The binding site on the aspartate carbamoyltransferase regulatory chain posed a mixed chemical problem: strands bearing both nonpolar and charged side chains ran beside a short helical surface and polar loops. A binder covering it had to make up for the water displaced from each of these groups. All structures and binding effects described here were computed, and none has been tested experimentally.

Target sequence: MSEEGSGKIRIVKINDGTVIDHIRAGMALEVLKILRITGKEGNVVTLAMNITSSRIGRKDIVKVENHFLADAEVARIALVAPEATINLIKDSKVIKKTRVELPDTLSDIMKCPNPRCVTNKEREPIHSKYQVVSRNPIQLKCLYCWNLVEESHIISEFTN

Starting sequence of the 74-residue minibinder: DDDDDDVEIEVDEAAAFEERLGNNFTVIPGLENYDPDADDDDEENRRARRQVMRIFERVRRYLRKMREEEEEQQ

Folding the sequences together gives this model.
């Protein structure tokens, strides 16, 4: 029972897993898609959606029991939720707290949408590389063919 | 900073409302003043209800799409 003059609601504690906080409101499902979490593997998922946040106004929160993020997953989350805070929980304690950070340059995070780009060759393709040219909204520039990639395409690429 | 000091994420919500979707999904919509038991003659509550229903529908659609993708890959 929550008791306080504020009427706050506590999200149920987890023993082991990950809590991703400070996701811009509306983006929680894109984060889940990046993580390929369906709940069928015994992972219990809690989504708090459109929550008031003093830091970013309105946010979503994703809590996943018994799921831990690889570095590649963290990088992809930074593209759709660049202000996110990732909390690693073990034994009911936060053992690591990381604010995602979108670097100026991203390597090998997705295929360039220009089919003629050198990075999309059938034989011996080189790894894609992008410069981040805008962070809100996210916009990338391919460093090989200079194709600009908008946020909607980035989200679509990870959620299909 | 203001809300990232502990693992228990506090939601500033006077009337907590959650719904289980599927076996392992729980959704907590962040809405002030929504009363799921109230009749629909309160304009503010009707607006909140519509927002809550949109949130739940988005999650239901996601879960349906994930099931469809899994079946197509078999």
């Amino acid at each position: 029972m929550s008791e306080e003059g504020s009427g706050k609601i506590r999200i149920v504690k987890i023993n082991d897993g990950t809590v991703i906080d400070h996701i811009r409101a509306g983006m929680a499902l894109e984060v889940l898609k990046i993580l390929r979490i369906t709940g069928k593997e015994g992972n219990v998922v809690t989504l708090a959606m459109n929550i008031t946040s003093s830091r970013i106004g309105r946010k979503d929160i994703v809590k996943v029991e018994n799921h831990f993020l690889a570095d590649a997953e963290v990088a992809r989350i930074a593209l759709v939720a660049p202000e996110a805070t990732i909390n690693l929980i073990k034994d009911s304690k936060v053992i690591k707290k990381t604010r995602v950070e979108l670097p100026d340059t991203l390597s090998d995070i997705m295929k360039c949408p220009n089919p003629r780009c050198v990075t999309n060759k059938e034989r011996e393709p080189i790894h894609s590389k992008y410069q981040v040219v805008s962070r809100n909204p996210i916009q990338l520039k391919c460093l090989y063919c200079w194709n600009l990639v908008e946020e909607s395409h980035i989200i679509s690429e990870f959620t299909n | 900073d203001d809300d990232d000091d502990d693992v228990e994420i506090e939601v500033d919500e006077a009337a907590a409302f959650e719904e289980r979707l599927g076996n392992n999904f729980t959704v907590i919509p962040g809405l002030e003043n929504y009363d799921p038991d109230a009749d629909d003659d309160d304009e503010e509550n009707r607006r909140a209800r519509r927002q809550v229903m949109r949130i739940f529908e988005r999650v239901r659609r996601y879960l349906r799409k994930m099931r469809e993708e899994e079946e197509e890959q078999q």

Every mutation was made in the binder. Each variant was compared with the parent sequence, meaning the best design up to that point.

D3E+V27L+I28R+R58K gave a large predicted loss. In the parent, binder Ile28 lay against target Thr46 and Ala48 while its backbone paired with target Leu47 and Met49. Binder Asp3 and Arg58 hydrogen-bonded to target His22 and Gly26, respectively, and binder Val27 was peripheral. The variant could not be placed reliably. A long, charged arginine may have suited the strand pairing poorly, but its effect was not isolated.

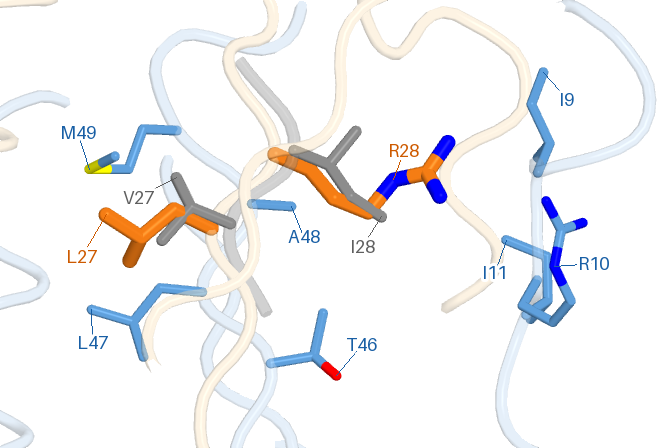
I28R and V27L near target Thr46, Leu47, Ala48 and Met49, with old side chains in gray, new ones in orange and target residues in blue. Here and below, any dashes link polar atoms that lie close in one sampled model; the text follows the consensus of the predictions, so the two can differ.

For I9W+D12E+N24H+V27F, the predicted loss was also large. Binder Ile9 had paired with the backbone of target Ile11 and nestled against that residue and target Ile61, while binder Asn24 had paired with target Val45. Binder Asp12 and Val27 had made little contact. No dependable complex emerged, so crowding by the new aromatic rings remained conjecture.

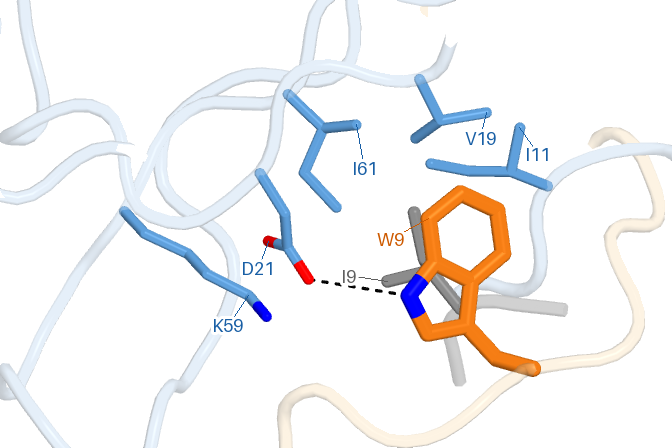
I9W near target Ile11, Val19 and Ile61.

N24Q+G30S produced a predicted loss. Binder Gln24 preserved the backbone pairing with target Val45 and reached target Gly42. Binder Ser30 still paired with target Met49, but its other backbone hydrogen bond moved from target Arg58 to Asn50. Binder Phe25 lost contact with target Leu47, and this reduced nonpolar burial may have been the cost.

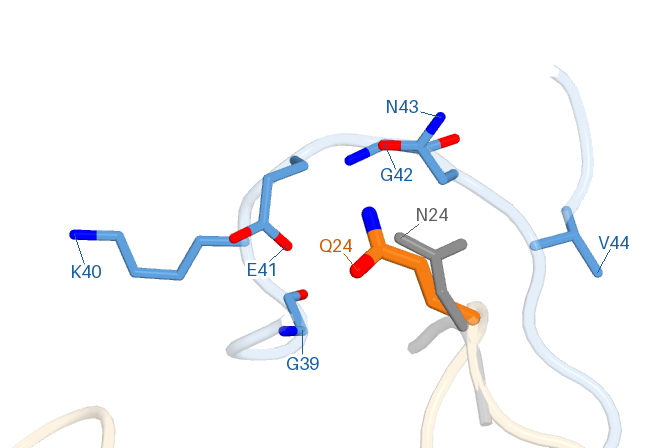
N24Q beside target Gly42, Asn43 and Val44.

E8T+I9K+I28G+E32L led to a large predicted loss, and no credible binding mode was found. Binder Glu8 had only grazed the target, but Glu32 had formed a salt bridge with target Arg58. Both binder isoleucines had occupied paired strands. Lysine would bring charge to a nonpolar patch and glycine would favor a strand less, so either could have contributed.

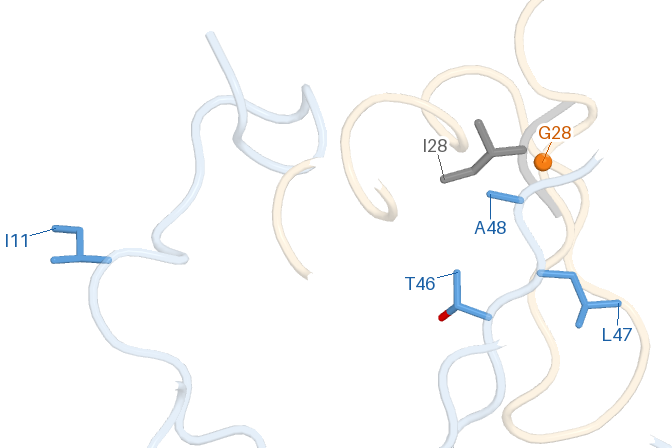
I28G near target Ile11, Thr46, Leu47 and Ala48.

I28V+P29V yielded a predicted gain and became the parent sequence. Binder Val28 kept the backbone bonds to target Leu47 and Met49 but gave up the contacts with Thr46 and Ala48, while binder Val29 only brushed target Met49. The binder shifted, forming a salt bridge between its Glu10 and target Arg10 and losing the bond from its Gly30 to target Arg58. Valine favors strands and proline lacks a backbone NH, so a more regular strand was a plausible explanation.

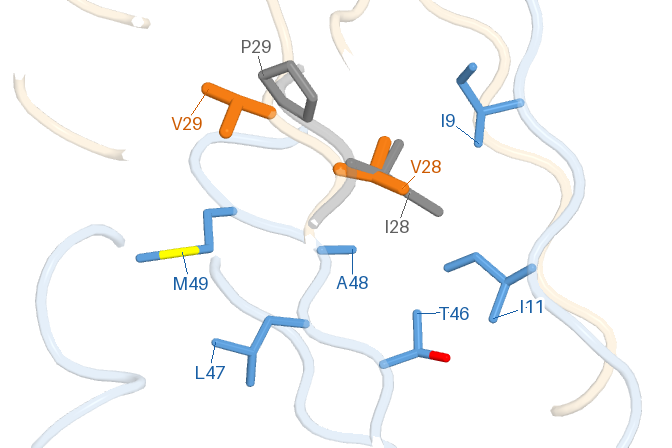
I28V and P29V along target Thr46 to Met49, near target Ile9 and Ile11.

A large predicted loss followed V7M+E8R+A14K+V59E. Binder Arg8 replaced a salt bridge to target Lys13 with like-charge proximity to target Arg10 and Lys13. Binder Glu59 placed a carboxylate against target Leu47 and lost the valine's contact with target Met49. Binder Met7 traded a backbone bond to target Lys63 for contact with Val19 and Asn87, and binder Lys14 stayed marginal. Repulsion and a poorly solvated charge were the likeliest causes.

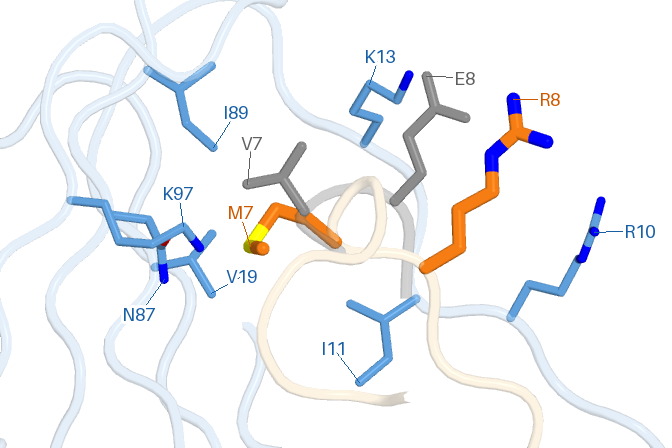
V7M and E8R near target Arg10, Lys13, Val19 and Asn87.

D4A+V7R+E8I+R60K left predicted binding essentially unchanged, and the parent was retained. Binder Ala4 gained a backbone bond to target Asp21, Arg7 kept the one to target Lys63, and Lys60 stayed off the interface. Binder Ile8 rested against target Arg10 in place of the bridge to Lys13. That bridge thus seemed dispensable, unless the other mutations compensated.

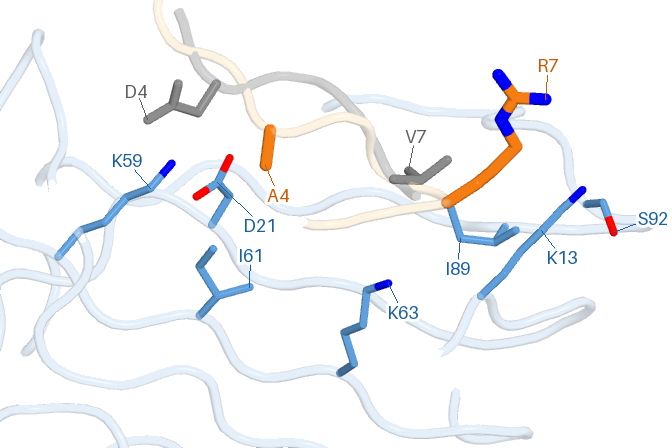
D4A and V7R near target Asp21, Lys63 and Ile89.

D3S+E13Q+T26F+E32Q was likewise neutral in the prediction. Binder Gln32 exchanged the salt bridge with target Arg58 for hydrogen bonds to target Asn50 and Thr52, and binder Gln13 still bonded to Thr52. Binder Phe26 maintained the strand pairing and touched target Val44, while binder Ser3 made no lasting contact. Neutral amides apparently served this polar patch about as well as carboxylates.

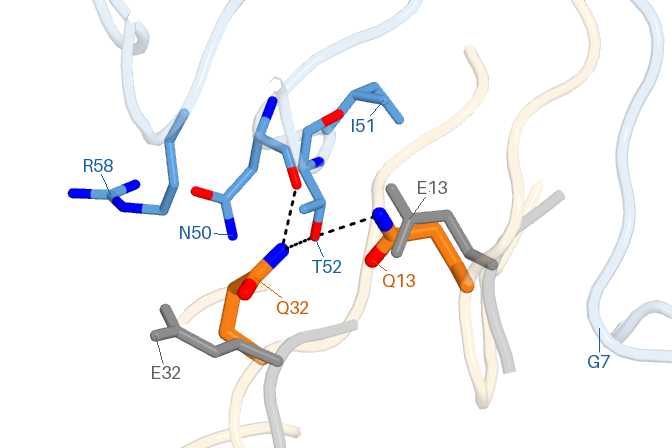
E13Q and E32Q near target Gly7, Asn50, Thr52 and Arg58.

With F25H+K65E came a large predicted loss. Binder Phe25 had contacted target Leu32, Ile37, Gly39, Val45 and Leu47. Binder His25 hydrogen-bonded to the backbone of target Thr38 but lost the leucines and the isoleucine, and binder Val59 parted from target Met49. Binder Glu65 removed a like-charge approach to target Lys33, which should have helped. The smaller, more polar ring was therefore the stronger suspect.

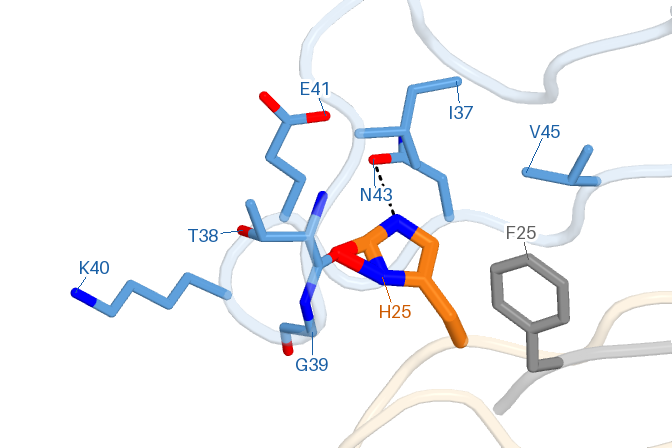
F25H near target Ile37, Thr38, Gly39 and Val45, with the old binder overlaid on the new pose.

D6N+G30Q+I55R+M66Q brought a predicted gain and was carried forward as the parent sequence. Whereas binder Asp6 had made no lasting contact, Asn6 lay against target Lys13 and Ile89 and bonded to the backbones of target Ile14 and Ser92. Binder Gln30 kept the glycine's backbone bonds, adding contact with target Ile51 and hydrogen bonds to Thr52. Binder Arg55 touched target Gly26 instead of Met49, which binder Val27 and Val29 now covered, and binder Gln66 stayed against target Thr38. The amides at positions 6 and 30, able both to donate and to accept hydrogen bonds, may have outweighed the contacts lost with target Leu32 and elsewhere, though no mutation was tested alone.

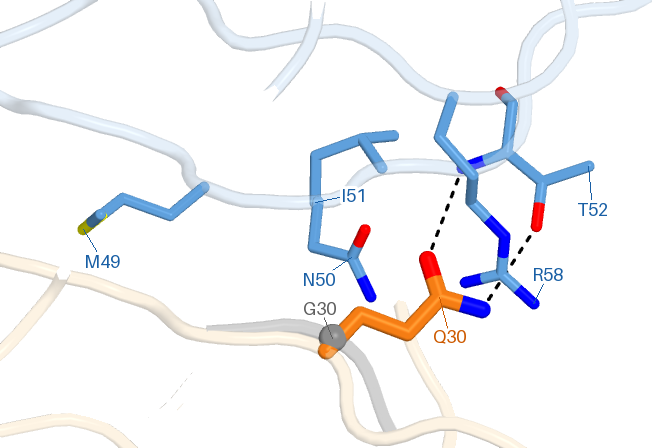
G30Q beside target Met49, Asn50, Ile51 and Thr52.

D4H+N23G made no appreciable difference to predicted binding. Binder His4, replacing a marginal aspartate, bonded to target Asp21 and Lys59 and touched Ile61, while binder Gly23 remained peripheral. Binder Asp3 gained salt bridges with target Arg55 and Lys97. The contacts did not explain the lack of benefit.

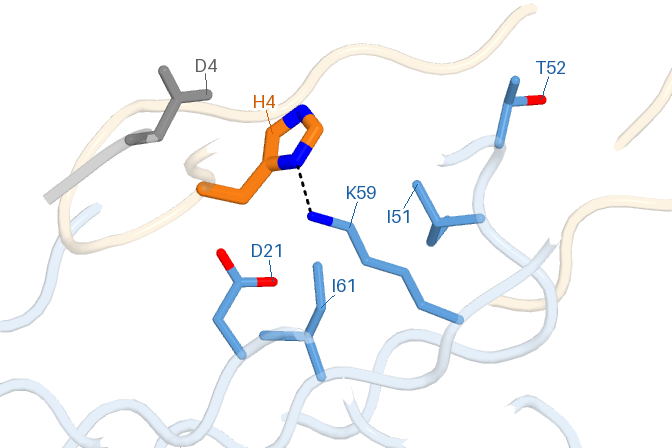
D4H near target Asp21, Lys59 and Ile61.

Predicted binding also held steady with D2R+D5T. Binder Arg2 lost the aspartate's glancing contacts with target His22 and Arg55, and binder Thr5 exchanged a salt bridge with target Lys97 for contact with Asn87. Ion pairs in this terminal loop may have been too exposed to matter much.

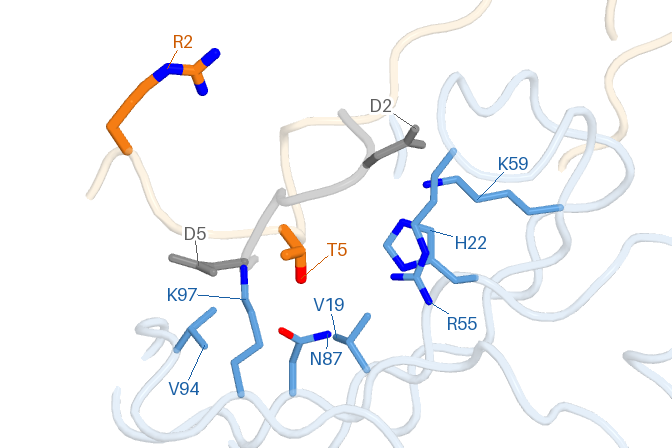
D5T and D2R near target His22, Arg55, Asn87 and Lys97.

E8D+R55S+F56L+Y62S incurred a large predicted loss, leaving no trustworthy model of the complex. Binder Glu8 had bridged to target Arg10. On the binder helix, Arg55 had touched target Gly26, Phe56 had covered target Met49, and Tyr62 had lain against target Leu29 and Lys33 while bonding to the Ile37 backbone. Shrinking these helix side chains together probably removed much buried surface.

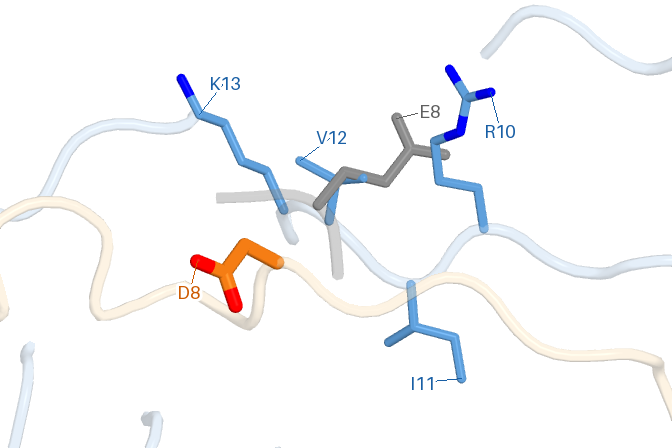
E8D near target Arg10 and Lys13.

V11L+N23G registered neither a predicted gain nor a loss. Binder Leu11 kept the backbone pairing with target Ile9 but not the valine's side-chain contact, and binder position 23 remained unengaged. The backbone bond seemed to matter more than the exact aliphatic shape.

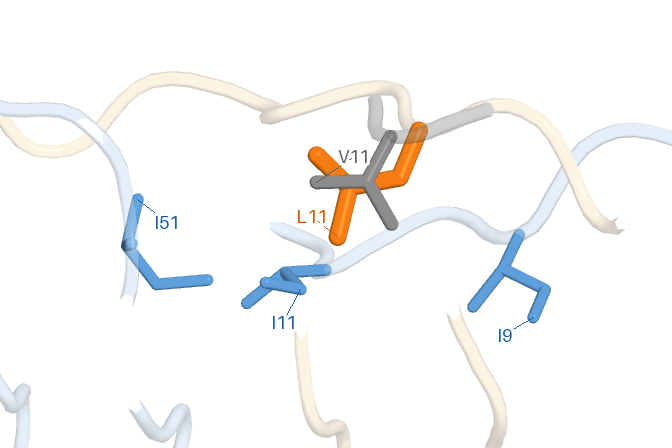
V11L near target Ile9, Ile11 and Ile51.

For D5T+Q73Y, the prediction stayed level with the parent. Binder Thr5 again forfeited the bridge to target Lys97, this time touching target Asp21 and hydrogen-bonding to Asn87. Binder position 73 lay off the interface before and after, so the polar contacts at position 5 appeared interchangeable.

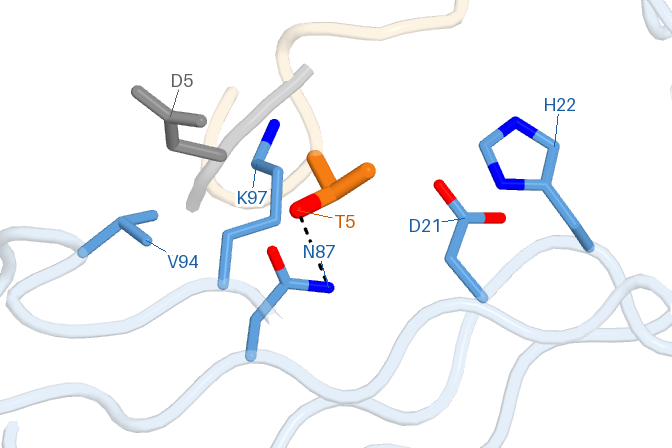
D5T near target Asp21, Asn87 and Lys97.

D4H+D5E had no clear predicted effect. Binder Glu5 retained the bridge to target Lys97 and added contact with target Asn87 and Val94. Binder His4 made no persistent contact here, suggesting that its earlier interactions depended on a mobile loop.

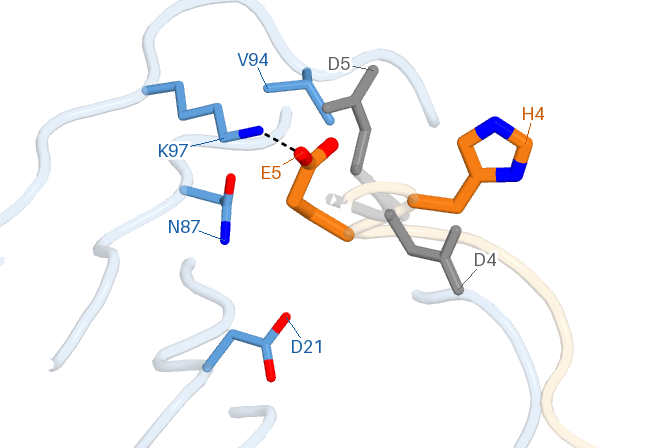
D5E and D4H near target Asp21, Asn87, Val94 and Lys97.

The best design carried D6N+I28V+P29V+G30Q+I55R+M66Q. It showed a large predicted gain over the start, with a confidently modeled interface.

Final sequence: DDDDDNVEIEVDEAAAFEERLGNNFTVVVQLENYDPDADDDDEENRRARRQVMRRFERVRRYLRKQREEEEEQQ

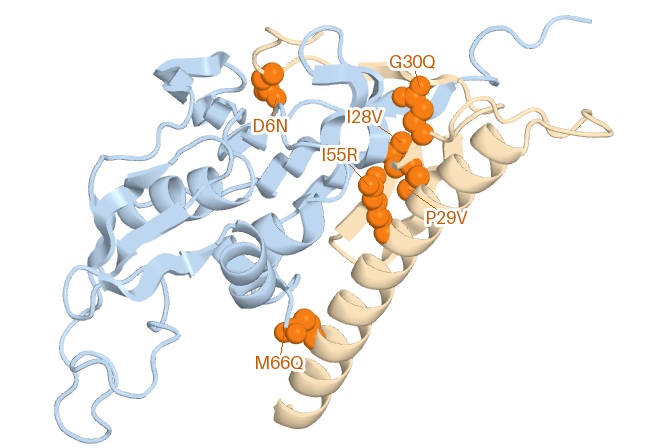
The final complex, with the target in pale blue, the binder in pale orange and side chains that differ from the start as orange spheres.

Overall, the predictions favored a binder that paired its backbone with two target strands: binder positions 9 and 11 with target Ile11 and Ile9, and binder positions 24 to 30 with target Val45, Leu47 and Met49. Compact, strand-forming side chains suited these segments, notably Ile9, Val28 and Val29 of the binder. Binder Phe25, Phe56, Val59 and Tyr62 supplied nonpolar cover for the surface formed by target Leu29, Leu32, Ile37, Leu47 and Met49. At the edges, the favored design used amides at binder positions 6 and 30 to reach target backbone groups and Thr52, whereas individual salt bridges appeared replaceable.

Although most mutations were assessed only in combination, the predictions argued against polar residues at binder positions 25 and 59, positive charge at position 8, bulky or charged residues at position 9, arginine or glycine at position 28, and trimming the aromatic side chains of the helix.